# Minibinder variants against dephospho-CoA kinase

The target is dephospho-CoA kinase from Gammaproteobacteria.

Target sequence: MLIVGLTGGIGSGKSAASDRFETLGVTVVDADVVAREVVEPGSSALGMIAKQFGTDVLHSDGEQKGALNRARLREIIFSDSNAKRWLETLLHPLIRSEIIRQLSQAESAYAILVSPLLFETKQSQLCTRTLLIDATEADQKIRAATRDNASEEDIGKIIAAQMPRKMKQERAHDIILNDGDLDHLNAVVDSQHEEYLKLAESK

Starting binder: SEADEVLEAFAHLNANYELVRPLLPLRRDPATGGYVATDEEVAQLKKNFGIPESVSDRAVRLGYRAFMYDR

Predicted structure:
């Protein structure tokens, strides 16, 4: 199956692009969503975490009762390197296996893995092909500042902390430059979708 | 500078990347859709990830957003 890794920086329009692919009938697996799902109430992983660290890693009341107390777990792993290692050894394979499972269950002609840190992690190894939703720094600043009601200066600090645009461009197989409005982005996504349908059929 | 503080906050979060992302609060501001942290969550991020107290809470919030990327 063709698996396309989708990424982009702040204000690039990554979410709008992934939403459009999903509207076109493409199965979209979000790596951050999966990472949360593997430790949700009822999961075997949450039970193992509670057994290992005690029930105070679970919320004891309120709407979150029985859910992972992430703040408490962070405190434990920050203060204990063995606890951190144990948790990494548990979670890393579970997250990876669940991503693979959801991608393998896709009924669409191809599937998308959305990963904001696609190139920074080994998640790109799960992908047959990579797609960057790209934008100029000027456009990133304007779009993110407007949407977030934030200053362009603040967005600039965020951009400066992330992987440089040129490096993302060099690593991606395909690039969509989001240099227009939403209708323009949707049209370019639709065109890219047709190319991926052809690639998926040629196997 | 605030830019330097943002980079420092980002670096501390990124040093624990594989574990930190699934454990971070995934609260979004309903007005903007961007990832946000409460004052308590910012304090916990500083404590739990060794972010110096000299780094402002505002810089921590910006570093957190850089780490989480937008939607």
């Amino acid at each position: 199956m063709l698996i396309v890794g989708l990424t982009g920086g702040i204000g690039s329009g990554k979410s709008a692009a992934s939403d459009r692919f999903e509207t076109l009938g493409v199965t979209v697996v979000d790596a951050d969503v999966v990472a949360r799902e593997v430790v949700e109430p009822g999961s075997s992983a949450l039970g193992m975490i509670a057994k290992q660290f005690g029930t105070d890693v679970l919320h004891s009341d309120g709407e979150q009762k029985g859910a992972l107390n992430r703040a408490r777990l962070r405190e434990i792993i920050f203060s204990d390197s063995n606890a951190k290692r144990w948790l990494e050894t548990l979670l890393h394979p579970l997250i990876r296996s669940e991503i693979i499972r959801q991608l393998s269950q896709a009924e669409s002609a191809y599937a998308i893995l959305v990963s904001p840190l696609l190139f920074e992690t080994k998640q790109s190894q799960l992908c047959t092909r990579t797609l960057l939703i790209d934008a100029t720094e000027a456009d990133q600043k304007i779009r993110a500042a407007t949407r977030d009601n934030a200053s362009e200066e603040d967005i600039g600090k965020i951009i400066a902390a992330q992987m440089p645009r040129k490096m993302k461009q060099e690593r991606a197989h395909d690039i969509i430059l989001n240099d227009g409005d939403l209708d323009h982005l949707n049209a370019v996504v639709d065109s890219q979708h047709e190319e991926y349908l052809k690639l998926a059929e040629s196997k | 500078s605030e830019a330097d503080e943002v980079l420092e906050a980002f670096a501390h979060l990124n040093a624990n990347y594989e574990l930190v992302r699934p454990l971070l609060p995934l609260r979004r501001d309903p007005a903007t859709g961007g990832y946000v942290a409460t004052d308590e969550e910012v304090a916990q991020l500083k404590k739990n990830f060794g972010i110096p107290e000299s780094v402002s809470d505002r810089a921590v919030r910006l570093g957190y957003r850089a780490f989480m990327y937008d939607r």

All structures and binding effects here are computed, and confirming them would take experiments.

## Trial 1

F10I, L19K, L23M and N48R enter the starting binder, the first parent. Phe10 rests on target Ala161, Leu19 on Ile77, Lys84, Leu87 and Glu88, and Leu23 on Leu73 and Arg74, while Asn48 makes only glancing contact. Predicted affinity falls sharply. No reliable pose emerges, so the contacts cannot identify a culprit.

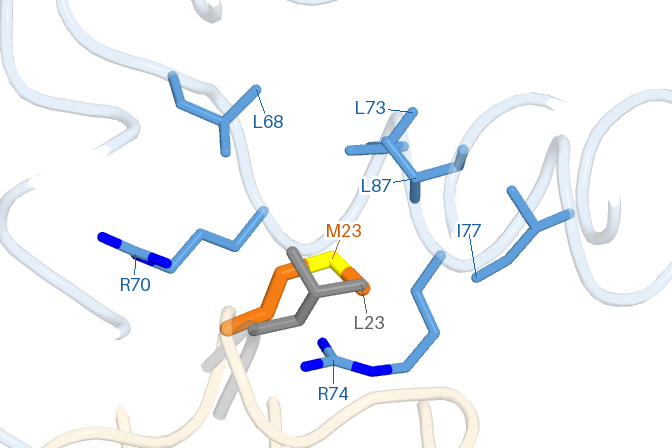
L23M near target Leu73 and Arg74, with the old side chain gray, the new one orange and target residues blue. In every panel, a dashed line is a polar contact in that particular model; the description keeps to bonds found in a majority of the models.

## Trial 2

L26G removes a loop side chain lying against target Arg36, and Y69G removes a helix 3 ring lying against target Pro116 and Gln162. The calculation strongly favors the pair, which becomes the parent. Both glycines hardly touch the target, but binder Phe67 now reaches target Leu117, and the backbone of binder Asp70 hydrogen-bonds to target Lys14. Shedding bulk may let neighboring residues settle better.

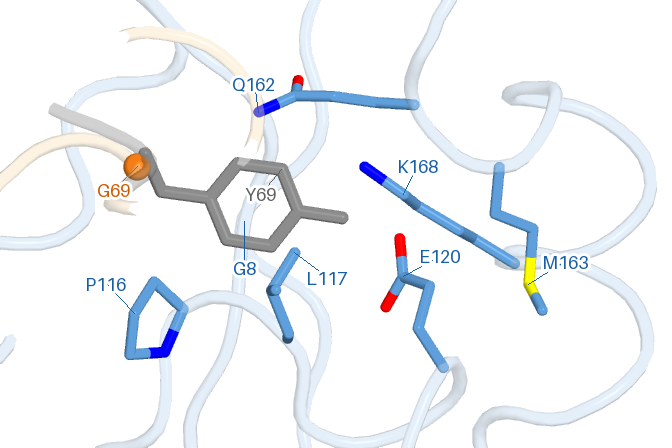
Y69G beside target Pro116, Leu117 and Gln162.

## Trial 3

Y17S shortens a helix 1 residue that contacts target Leu117 and Thr121. Computed binding goes down. Serine finds no lasting partner, and binder Phe67 also loses Leu117, suggesting that this patch needs a larger side chain over it.

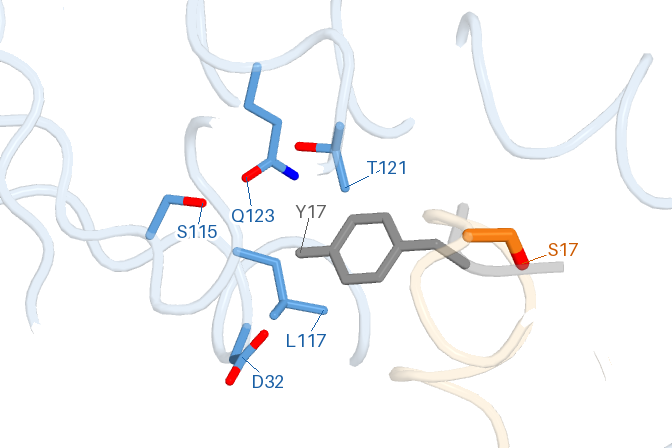
Y17S facing target Leu117 and Thr121.

## Trial 4

E2R reverses a charge paired with target Lys157, while A66V enlarges a helix 3 residue touching target Ile158. The variant is predicted to bind much worse. Without a dependable model of the complex, the cause stays open.

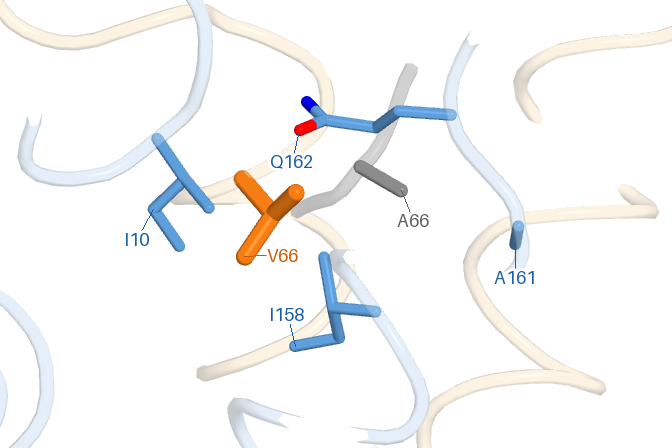
A66V near target Ile158 and Gln162.

## Trial 5

E2R returns with L7A, Y17R and R28K. Glu2 pairs with target Lys157, Leu7 touches Ala161, Tyr17 covers Leu117 and Thr121, and Arg28 has no steady partner. The set is inferior by the score. Arg17 keeps target Leu117, but Arg2 loses its salt bridge, and binder Asp4 pairs with Lys157 instead. That rearrangement may contribute, though no mutation is isolated.

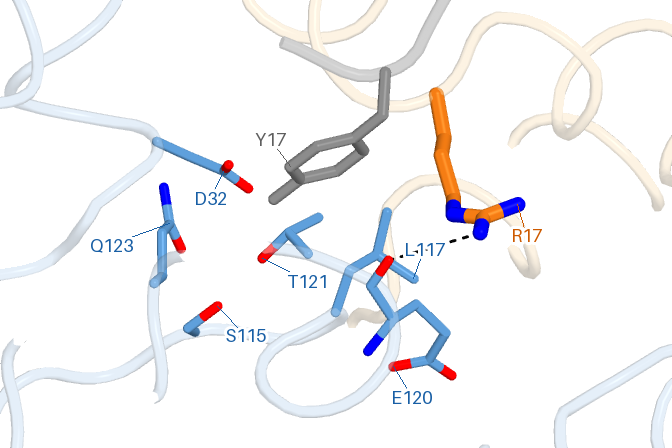
Y17R among target Leu117, Glu120 and Thr121.

## Trial 6

Q44A and N48D alter helix 2 residues touching target Arg74. They come with L62A, at a contact with target Asp154 and Ile158, and D70G, where the tail meets target Ile10, Gly11, Lys14 and Arg147. Predicted affinity drops steeply. Asp48 gains a salt bridge to target Arg74, but Ala44, Ala62 and Gly70 largely let go, which probably outweighs it.

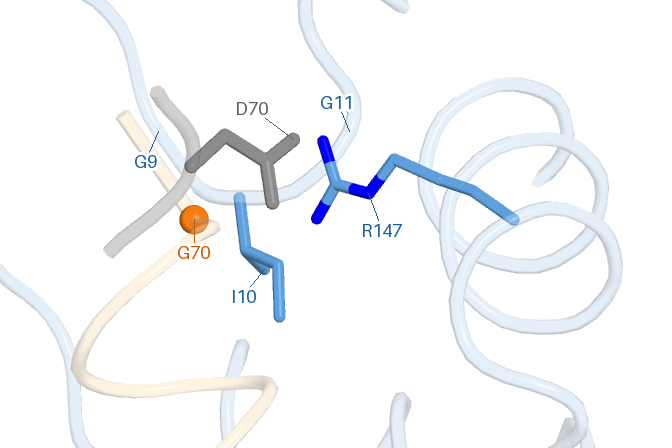
D70G beside target Ile10, Gly11 and Arg147.

## Trial 7

R21N, A66R, D70W and R71D arrive together. Arg21 and Asp70 form salt bridges with target Asp32 and Arg147 respectively, Ala66 touches target Ile158, and the Arg71 backbone bonds to target Lys14. The calculation strongly disfavors the result and cannot place it reliably. Removing both salt bridges is one possible reason.

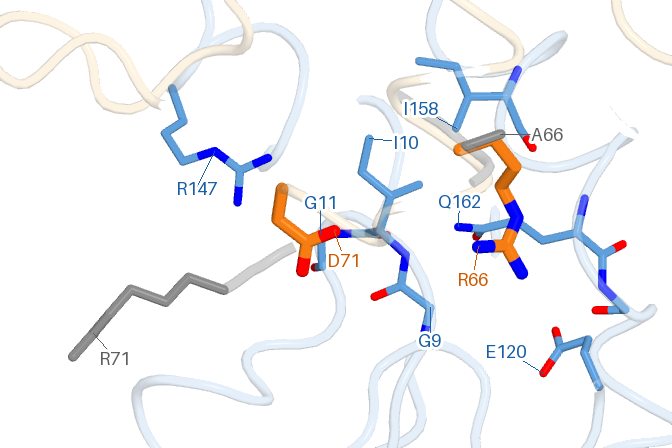
R71D and A66R laid onto the parent's pose, near target Ile10, Arg147 and Ile158.

## Trial 8

F10Y and N14F change helix 1, where Phe10 contacts target Ala161 and Asn14 grazes target Leu117 and Glu120. Computed binding holds about level, and the parent stays. Tyr10 adds target Ile158 and Phe14 settles on Leu117, but binder Glu2 loses target Lys157, perhaps canceling the gains.

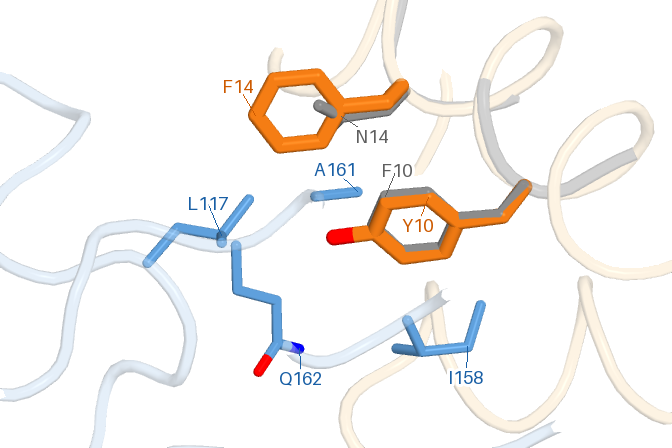
F10Y and N14F near target Leu117, Ile158 and Ala161, with the parent laid onto the new pose.

## Trial 9

L19F enlarges the leucine beside target Ile77 and Leu87, and D70N neutralizes the partner of target Arg147. This pair is predicted to bind worse. Phe19 trades packing on target Leu87 for His92, while Asn70 bonds to the backbone of target Gly9 but has no salt bridge. Either change could be responsible.

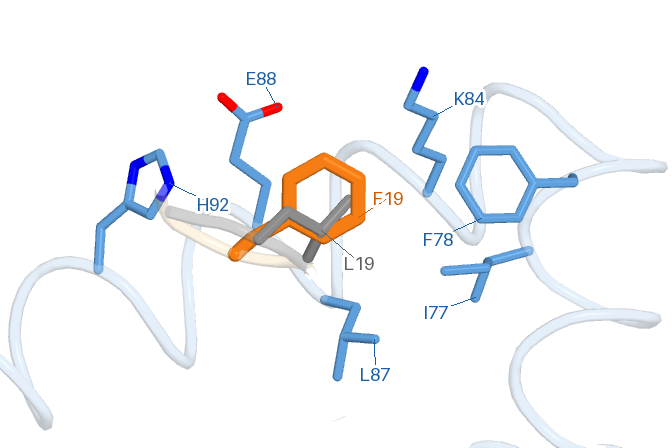
L19F among target Ile77, Leu87 and His92.

## Trial 10

P22A replaces a helix 1 proline resting against target Ala35 and Ile95. Predicted affinity rises greatly, making this the parent. Ala22 gives up that packing but keeps the backbone bond to target Arg70, while binder Tyr17 and Glu18 gain hydrogen bonds to target Asp32 and His92. Proline lacks the amide hydrogen that helices use, so alanine plausibly lets this helix sit better.

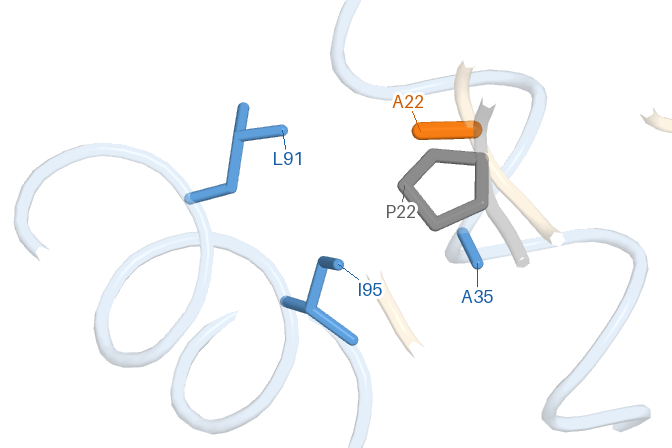
P22A near target Ala35, Leu91 and Ile95.

## Trial 11

Y17R now comes alone, replacing a tyrosine that hydrogen-bonds to target Asp32 and covers Leu117, Thr121 and Gln123. The calculation disfavors it. Arg17 forms a salt bridge with target Asp32 and touches Pro116 and Leu117, which apparently does not repay the lost ring contacts in this pose.

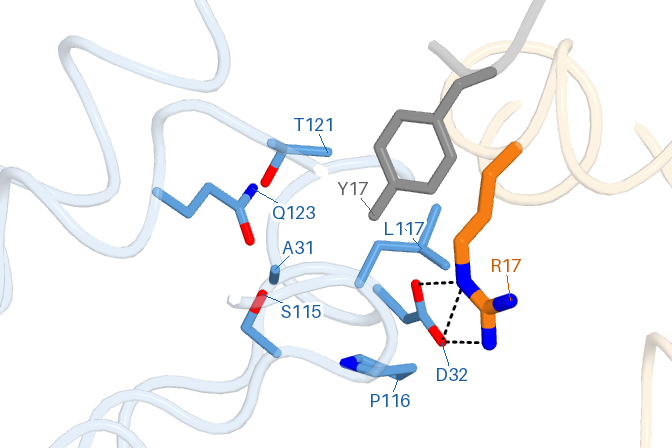
Y17R between target Asp32, Pro116 and Leu117.

## Trial 12

Y17R is combined with L7A, N48I and A66I. Tyr17 has the contacts just described, while Leu7, Asn48 and Ala66 touch target Ala161, Arg74 and Ile158 respectively. The combination is superior by the score and becomes the parent.

The pose shifts, bringing Ala7 against target Lys157 and Ile158. Ile48 spreads across target Arg74, Ile77, Phe78 and Lys84, and Ile66 across target Asp148, Ala150, Ile155 and Ile158. Since Y17R alone is unfavorable, the gain probably involves the other mutations, perhaps through this broader nonpolar packing.

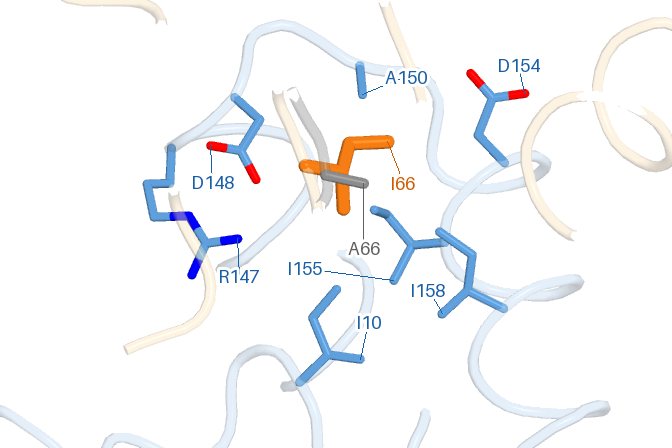
A66I near target Ala150, Ile155 and Ile158, with the previous parent laid onto the new pose.

## Trial 13

D4A removes a salt bridge to target Lys157, and R65K swaps a residue bonded to the backbone of target Asp148 and Asn149. Predicted affinity barely moves, so neither is kept. Lys65 makes the same bonds, and the salt bridge appears dispensable.

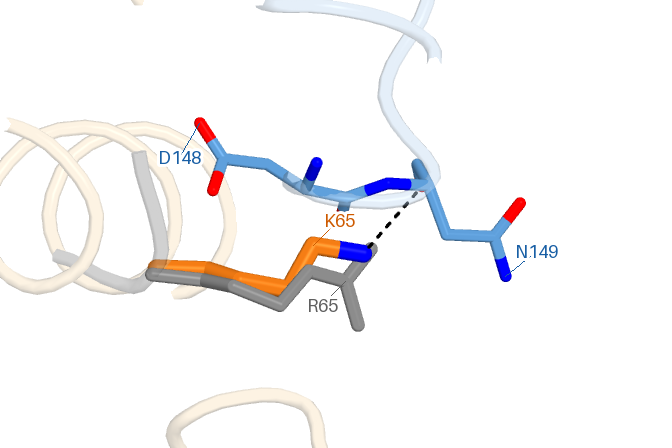
R65K beside target Asp148 and Asn149.

## Trial 14

R65K returns alongside V6R, L23E and I66N. Val6 touches target Asp154, Leu23 lies on target Leu73, Arg74 and Leu87, and Ile66 occupies the patch around target Ile155. Computed binding goes down. Arg6 gains a salt bridge to target Asp154, but Glu23 loses target Arg74 and Leu87, and Asn66 loses target Ala150 and Ile155. Polar groups likely suit these greasy sites poorly.

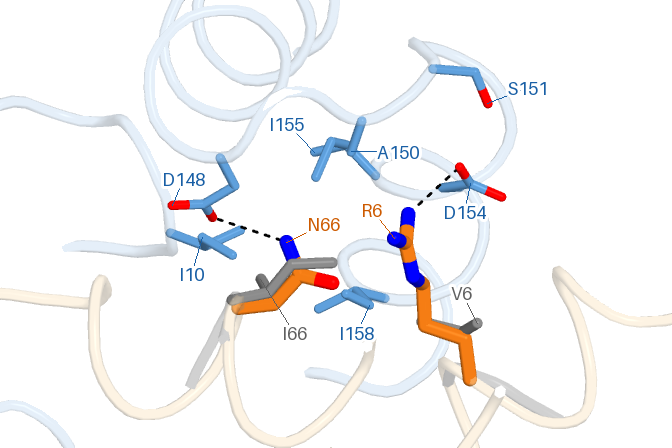
I66N and V6R near target Asp148, Asp154 and Ile155.

## Trial 15

L19K puts a charge where leucine contacts target Lys84, Leu87 and Glu88. The score is essentially tied, and leucine stays. Lys19 forms a salt bridge with target Glu88, which may offset the lost packing.

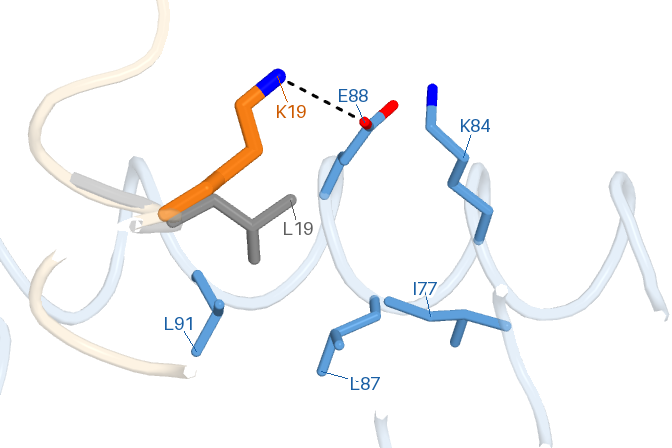
L19K facing target Lys84, Leu87 and Glu88.

## Trial 16

Q44E changes a glutamine that hydrogen-bonds to target Arg74 and leans on Phe78. The calculation shows no real preference, leaving the parent in place. Glu44 keeps both partners and forms a salt bridge with the arginine, seemingly worth about as much as the neutral bond.

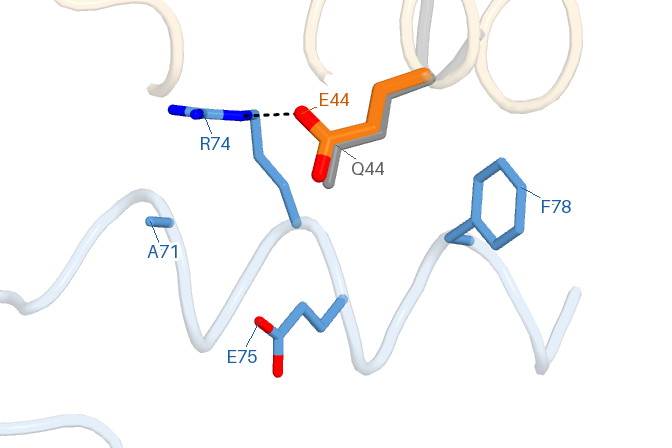
Q44E beside target Arg74 and Phe78.

## Trial 17

R17H and R21K change the arginines paired with target Asp32. A22W enlarges the alanine whose backbone bonds to target Arg70, and I66G strips the side chain against target Ile155 and Ile158. Predicted affinity falls heavily. Lys21 keeps its salt bridge, but His17 does not, and Gly66 loses the packing. Trp22 lodges among target Val39, Leu68, Leu73 and Leu91, possibly forcing the accompanying shift in pose.

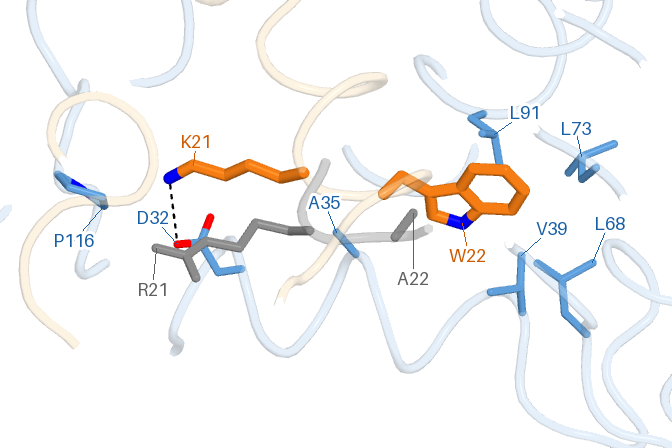
A22W and R21K near target Asp32, Val39 and Leu73.

## Trial 18

D70Y replaces a tail residue that now touches target Ile10 and pairs with Lys14. Computed binding is about unchanged, and aspartate stays. Tyr70 lies against target Gly9, Ile10 and Pro116 and bonds to the backbone of target Gly8 and Pro116, plausibly compensating for the lost salt bridge.

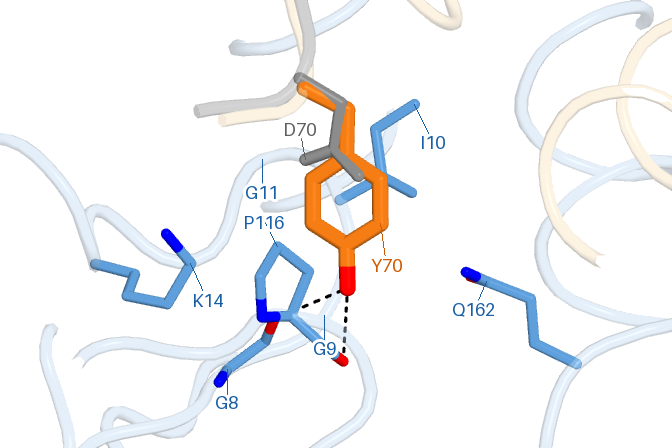
D70Y among target Gly8, Ile10, Lys14 and Pro116.

## What this target wants

The best design is that of trial 12, predicted to bind far better than the start, with a confidently modelled interface. It carries L7A, Y17R, P22A, L26G, N48I, A66I and Y69G.

Final binder: SEADEVAEAFAHLNANRELVRALLPGRRDPATGGYVATDEEVAQLKKIFGIPESVSDRAVRLGYRIFMGDR

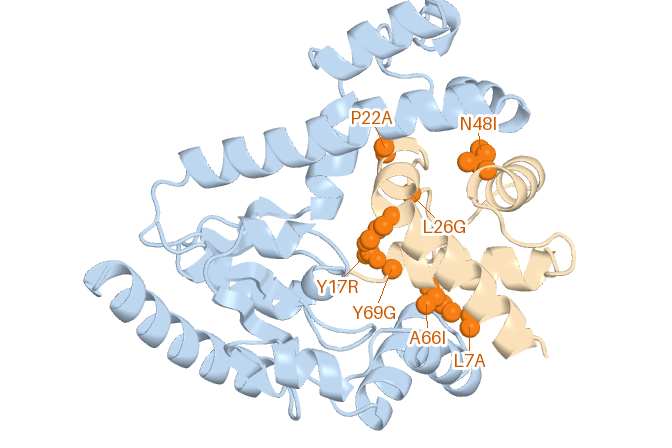
The final complex, with the target pale blue, the binder pale orange and side chains that differ from the start as orange spheres.

On helix 1, the predictions favor alanine over proline at 22, the only gain traced to one mutation. Position 17 needs a large side chain over target Leu117: tyrosine beats serine and arginine in single swaps, though arginine serves in the final combination. The best model also keeps binder Arg21 against target Asp32, and binder Leu23 against target Leu73 and Leu87.

Elsewhere, the favored combinations have isoleucine at 48 against target Ile77 and Phe78, isoleucine at 66 against target Ile155 and Ile158, and small residues at 7, 26 and 69. Lysine at 19, glutamate at 44 and tyrosine at 70 are tolerated.

The predictions argue against sets that make 23 and 66 polar, put bulk at 22 while emptying 66, or strip several contacts at once. An added salt bridge alone never clearly raises predicted affinity here.